Student: The target is a bacterial pseudouridine synthase: MPRLILFNKPFGVLSQFTDKGTEGSPRKTLSDFITVPGVYAAGRLDQDSEGLLVLTDDGQLQNRISDPKFKQPKTYWVQVEGVPDEAALKALRTGVTLKDGKTAPAKAEAIPEPENLWPRDPPIRVRKSVPDSWISLTITEGRNRQVRRMTASVGHPTLRLIRAQVGEWTLNGLGTGQWRKA

The starting minibinder is: QPPYGFDSKESAEFIARQFKKRFGDDAREELREFFERQADEYDYTEAEARRLLRFLLKQLDKQ

Predicted starting complex, target first:
Amino acid sequence: MPRLILFNKPFGVLSQFTDKGTEGSPRKTLSDFITVPGVYAAGRLDQDSEGLLVLTDDGQLQNRISDPKFKQPKTYWVQVEGVPDEAALKALRTGVTLKDGKTAPAKAEAIPEPENLWPRDPPIRVRKSVPDSWISLTITEGRNRQVRRMTASVGHPTLRLIRAQVGEWTLNGLGTGQWRKA
Amino acid sequence: QPPYGFDSKESAEFIARQFKKRFGDDAREELREFFERQADEYDYTEAEARRLLRFLLKQLDKQ
């Protein structure tokens, strides 16, 4: 039976088990959190993103989860600068033109702040004069920093990014820095 | 066609309208700050960044 691990990745943690950076700048990796041998990430989260990372020891499962051709839906909770109006949400849904092409159709909705949200360490930078808000964004692509680029293209830069769901898997109460078998 | 800053002319026009609505007379300064944050994200050269910002500000002036 293939192993399948769900991990709630904290901010600042690399989606890999080793850090090949300089000795003067050690960064946290998956090895600081996950003790299960022989697993590797199925897809990646940016170092400055949080939330659901799926790990497995099965190459076919990894490919099915991470390969863009399978178009696994991924849902993000996105804290953005400002409050997107319906025109902004509609633009996200129908597609925005990024440097590497127009984005595929997506789901986008304003949401309240997610319940039981863990604090980010370090905290986001807050601007007193500009409100922020949350949206839910579901995409089937995985371009480099895609969610951040999408929200910026409609005038609402991403302040905090949490992947809440990958395919059928969700965080389901998993605390930041914790993992479990799926 | 603008270059790829904020990824399309459509996006630039949309952002300009949104900033005018949100910030009124402060929209130029807010758009400069917004652009500075995004320029790091997209690895623009200094020349690209200046050109893109001028284009955004021009769209704002049309609002």

Tutor: The structures, and every verdict on whether binding rises, falls or holds, are computed rather than measured.

Student: Would Y42L, in the binder's second helix, hurt how it sticks to the target?

Tutor: The starting design has no reliable placement, so Y42's contacts are unknown. The mutation is actually predicted to help. L42 rests against target R149, perhaps fitting its hydrocarbon stem better than a bulky tyrosine does. This mutant becomes the parent, the best design so far.

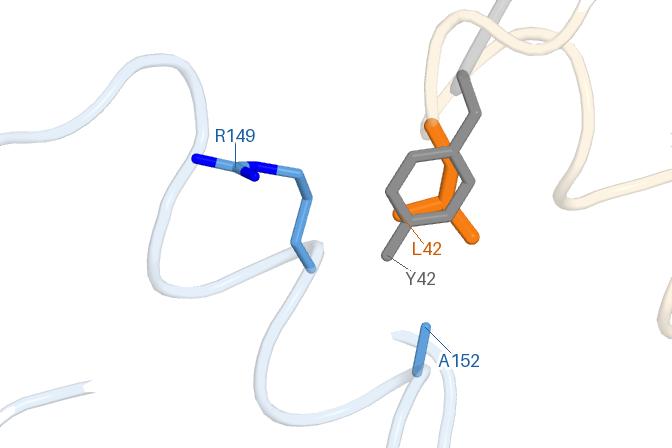
Y42L near target R149 and A152, with the old side chain gray, the new one orange and target residues blue. In every panel, a dashed line is a polar contact in that particular model; the text follows the consensus of the predictions, so the two can differ.

Student: Binder I15 touches target V154, Q18 hydrogen-bonds to D85, R22 engages G155 and H156, and F34 covers A152, G155 and P157. Are I15L, Q18S, R22S and F34T together expected to enhance or reduce affinity?

Tutor: They're expected to reduce it sharply, and no dependable binding arrangement remains. The shorter side chains at 18, 22 and 34 may fall short of their partners, though no single mutation can be blamed here. The parent stays.

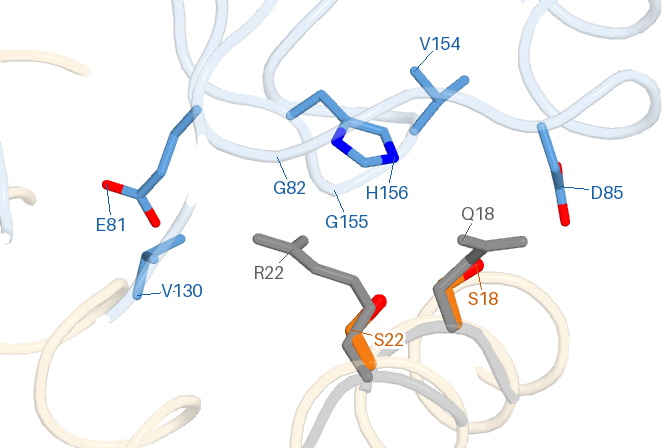
R22S and Q18S, overlaid on the parent's pose, near target D85, G155 and H156.

Student: Binder R37, in helix 2, forms a salt bridge with target E81 but sits near positive R127, while loop residue D43 grazes K99. Could you tell me whether R37W with D43G improves affinity?

Tutor: Yes, predicted affinity improves greatly, and both carry forward. W37 lies against target E81, R125, P157 and L159, and G43's backbone hydrogen-bonds to K99. Broader packing, less repulsion or the new hydrogen bond could each contribute.

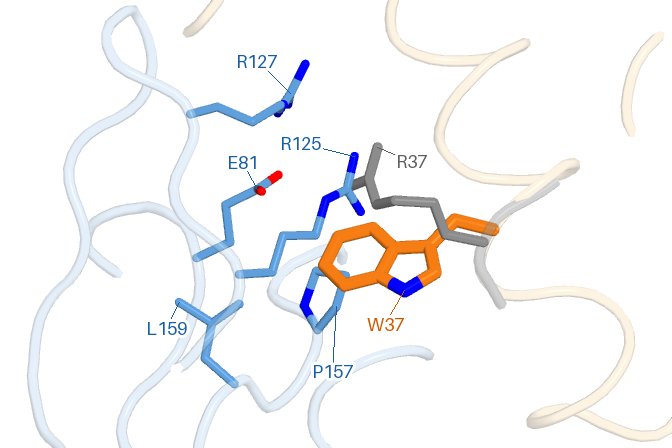
R37W beside target E81, R125, R127, P157 and L159.

Student: Binder S8 sits in a loop, with no consistent target contact. What's S8H likely to do to binding?

Tutor: Likely enhance it, according to the prediction, so H8 joins the parent. It has no stable partner on the target either, so the contacts don't explain the gain.

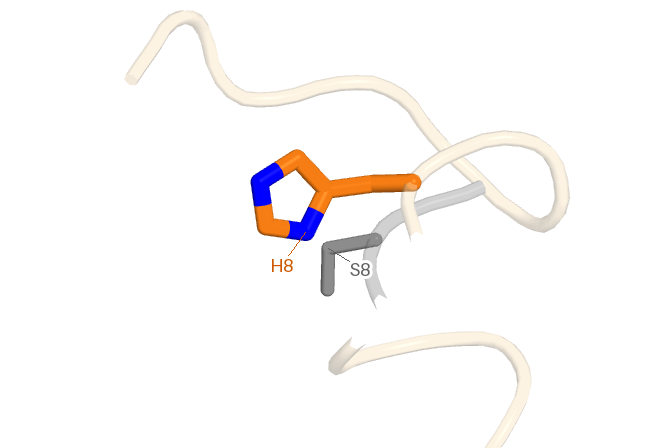
S8H, with no target residue near enough to draw.

Student: F14, in the binder's first helix, nestles against target A87, A88, A91 and V154. Should F14S go into the affinity-maturation round?

Tutor: No; it's predicted to undermine binding badly, leaving the binder without a clear placement. Those alanines and the valine form a nonpolar patch that a small, polar serine probably cannot cover.

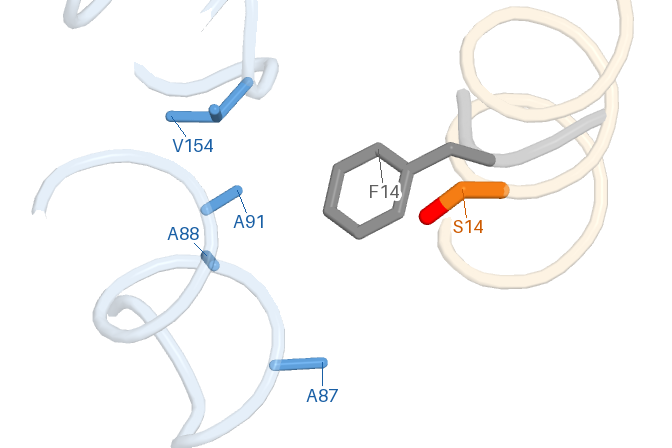
F14S, overlaid on the parent's pose, near target A87, A88, A91 and V154.

Student: Binder E33 and E48 form salt bridges with target R127 and K99, respectively. Binder Q38 touches A152 and P157, and L42 touches R149 and A152. Would E33A, Q38M, L42M and E48I together hurt binding?

Tutor: Yes, they're predicted to hurt a great deal, so the parent stands. The mutant has no trustworthy pose. Removing acids that face positive residues is a plausible cause, but the methionines could also matter.

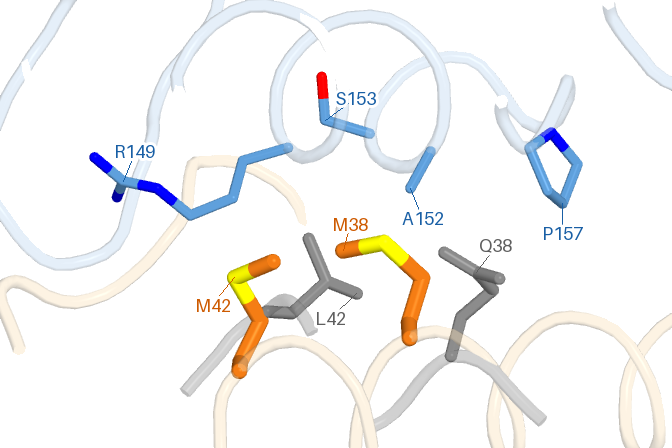
L42M and Q38M, overlaid on the parent's pose, near target R149, A152, S153 and P157.

Student: Binder P3 has no lasting contact, E30 pairs with target R127, F34 sits on A152, G155 and P157, and G43 bonds to K99. Is combining P3Q, E30Q, F34W and G43E expected to be affinity-enhancing or affinity-reducing?

Tutor: Expected to be strongly reducing, and none is kept. The binder's position becomes uncertain. Tryptophan may crowd F34's site, and glutamine lacks the charge for a salt bridge, but the effects can't be separated.

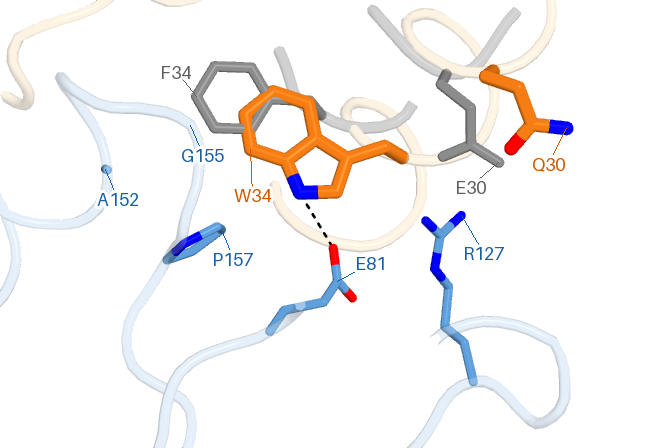
F34W and E30Q near target R127, A152, G155 and P157.

Student: Given that backbone hydrogen bond from binder G43 to target K99, could you tell me whether G43Q alone improves affinity?

Tutor: No, predicted affinity is about steady, so the parent keeps glycine. Q43 preserves the bond and adds packing against target R149, without evident benefit. A bond made through the backbone probably leaves some freedom in the side chain.

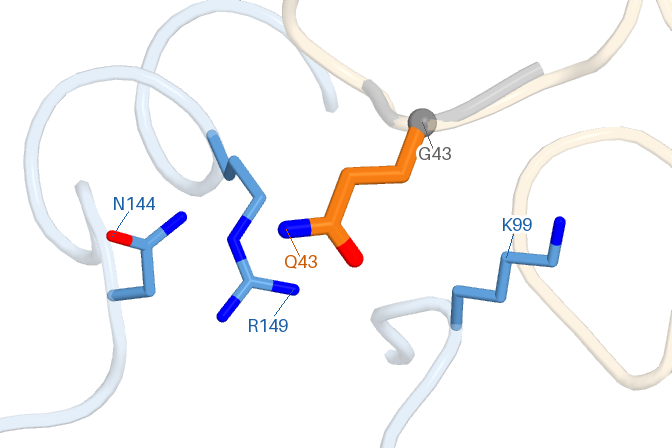
G43Q near target K99, N144 and R149.

Student: Back to binder F14, on the target's patch of A87, A88, A91 and V154. What's F14R likely to do?

Tutor: Likely diminish binding severely, by the prediction, so F14 stays. No convincing pose emerges. Since long, charged arginine fails as serine does, the patch seems to need nonpolar bulk rather than size alone.

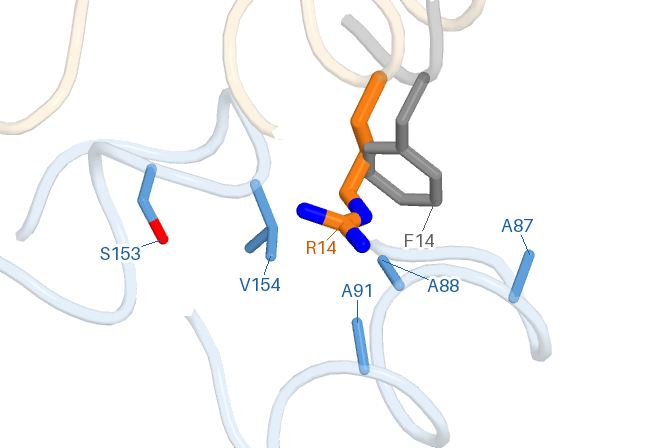
F14R beside target A87, A88, A91 and V154.

Student: Binder F34 reaches from helix 2 to target A152, G155 and P157. Should F34V go into the maturation round?

Tutor: No; it seems to undermine modelled binding heavily. V34 reaches only P157. Elsewhere, binder F6, W37 and E41 lose their packing on target S153, E81 and R145, respectively. Valine is nonpolar, but this surface probably needs the broad phenyl ring to seat the binder.

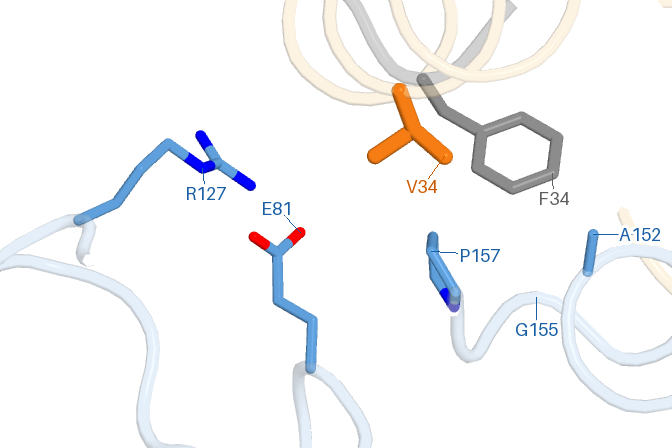
F34V near target A152, G155 and P157.

Student: Binder R22, in helix 1, hydrogen-bonds to the backbone of target G155 and leans on H156. Would R22S by itself hurt how the binder sticks?

Tutor: Yes, it's predicted to hurt badly, so R22 stays. S22 makes no consistent contact, and the binder shifts. Its Y4, G5 and F6 pick up target N144, R149 and A152, but I15 leaves V154 and F34 leaves A152 and G155. Arginine's reach apparently helps hold both helices in position.

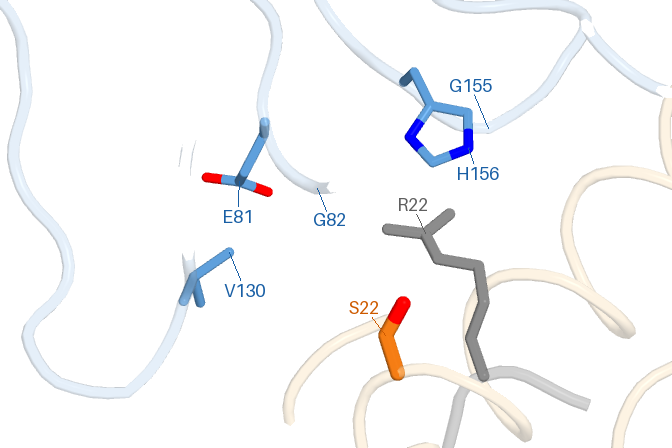
R22S near target E81, G155 and H156.

Student: Binder Q38, in helix 2, lies against target A152 and P157. Is Q38E expected to enhance or reduce affinity?

Tutor: Expected to reduce it greatly, so it's dropped. E38 touches the same residues, though binder F6 loses target S153 and W37 loses P157. With the shape nearly unchanged, the likely cost is placing a negative charge against a nonpolar surface.

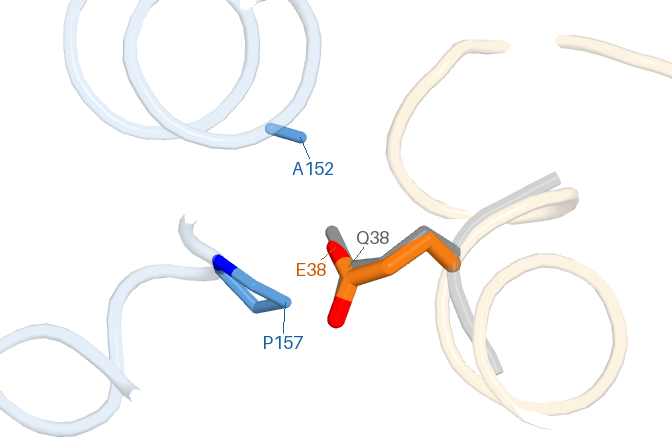
Q38E beside target A152 and P157.

Student: Binder P3 still lacks a regular partner, I15 touches target V154, R22 holds G155 and H156, and W37 covers E81, R125, P157 and L159. Could you tell me whether P3E, I15Q, R22Y and W37Q together improve affinity?

Tutor: No, predicted affinity drops steeply, and the parent is unchanged. The mutant can't be placed with confidence. Losing R22 is a reasonable suspect, given R22S, but the glutamines may also weaken nonpolar packing.

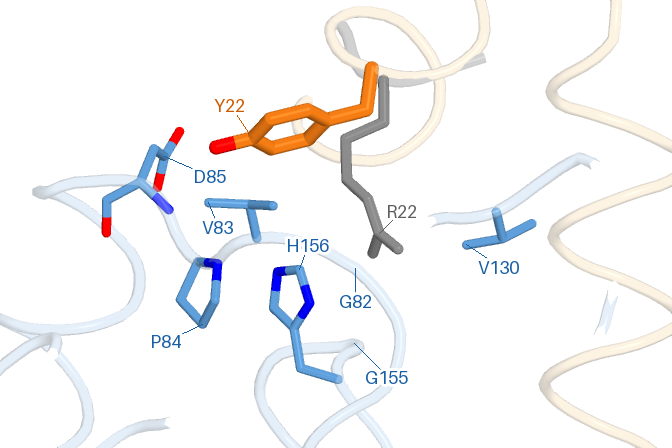
R22Y, overlaid on the parent's pose, near target D85, G155 and H156.

Student: In binder helix 1, S11 just brushes target T97. E13 has no stable contact, nor does E46 in helix 3, while W37 keeps its patch around E81 and P157. What are S11T, E13R, W37R and E46P likely to do to binding?

Tutor: Likely enhance it, the prediction says, making this the parent. T11 still only brushes T97, and R13 and P46 find no steady partners. R37 regains its salt bridge to target E81, again near R127. Meanwhile binder Y4 gains packing on target T97 and G101, and G5 bonds to T97, backbone to backbone. That closer loop may explain the gain, though no one mutation earns the credit. Tryptophan at 37 is evidently dispensable here.

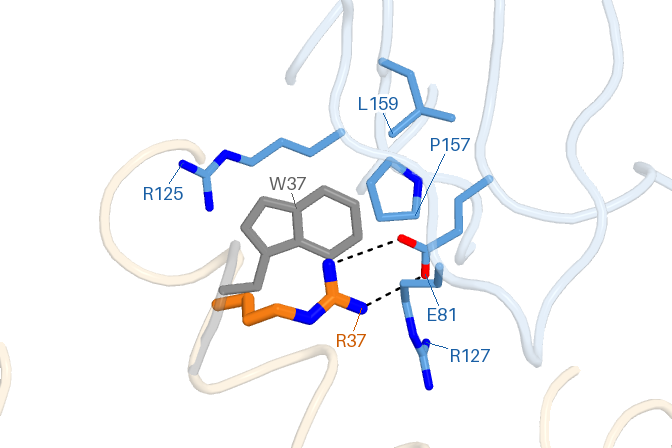
W37R beside target E81, R125, R127, P157 and L159.

Student: In that loop, binder Y4 now rests on target T97, K99 and G101. Should Y4F go into the maturation round?

Tutor: No; it's predicted to weaken binding. F4 has no lasting contact, binder G5 loses its backbone bonds to target T97 and L98, and H8 loses the packing it has on T97 in this parent. Only a hydroxyl is removed, so that group may help position the loop.

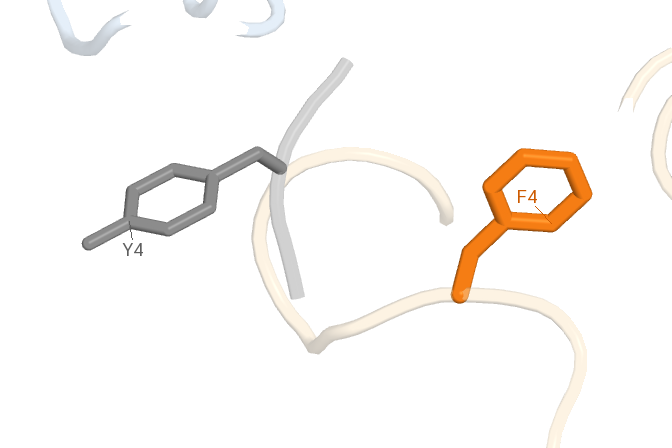
Y4F, with the parent overlaid on the mutant's pose and no target residue near enough to draw.

Student: Which design comes out best overall?

Tutor: The one carrying S8H, S11T, E13R, Y42L, D43G and E46P. It has a confidently modelled interface and is predicted to bind far better than the start: QPPYGFDHKETARFIARQFKKRFGDDAREELREFFERQADELGYTPAEARRLLRFLLKQLDKQ

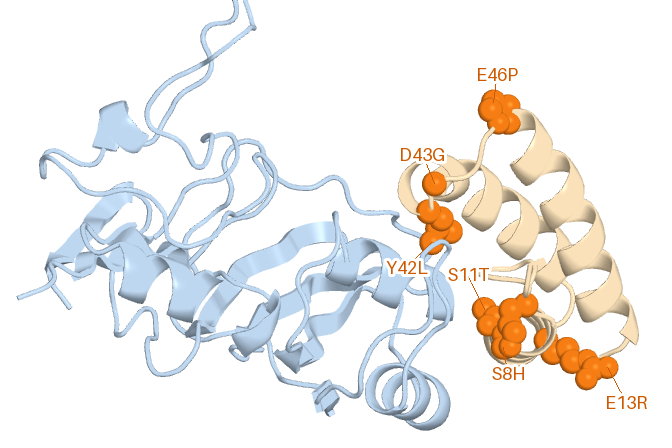
The whole final complex, with the target pale blue, the binder pale orange and side chains that differ from the start as orange spheres.

Student: What does this target want from a binder?

Tutor: The predictions favor phenylalanine at binder position 14, for the target's alanine-rich patch, and at 34, for A152, G155 and P157. They favor a long arginine at 22 reaching G155's backbone, neutral glutamine at 38, leucine at 42 against R149, and tyrosine at 4 along the T97 to G101 loop. Position 43 bonds to K99 through its backbone, with either glycine or glutamine.

Around these, binder K21 pairs with target D85, E30 and E33 with R127, R37 with E81, E41 with R145, and E48 with K99, although no mutant tests those salt bridges singly. The predictions argue against a small polar or charged residue at 14, shortening 22 or 34, a negative charge at 38, and removing Y4's hydroxyl.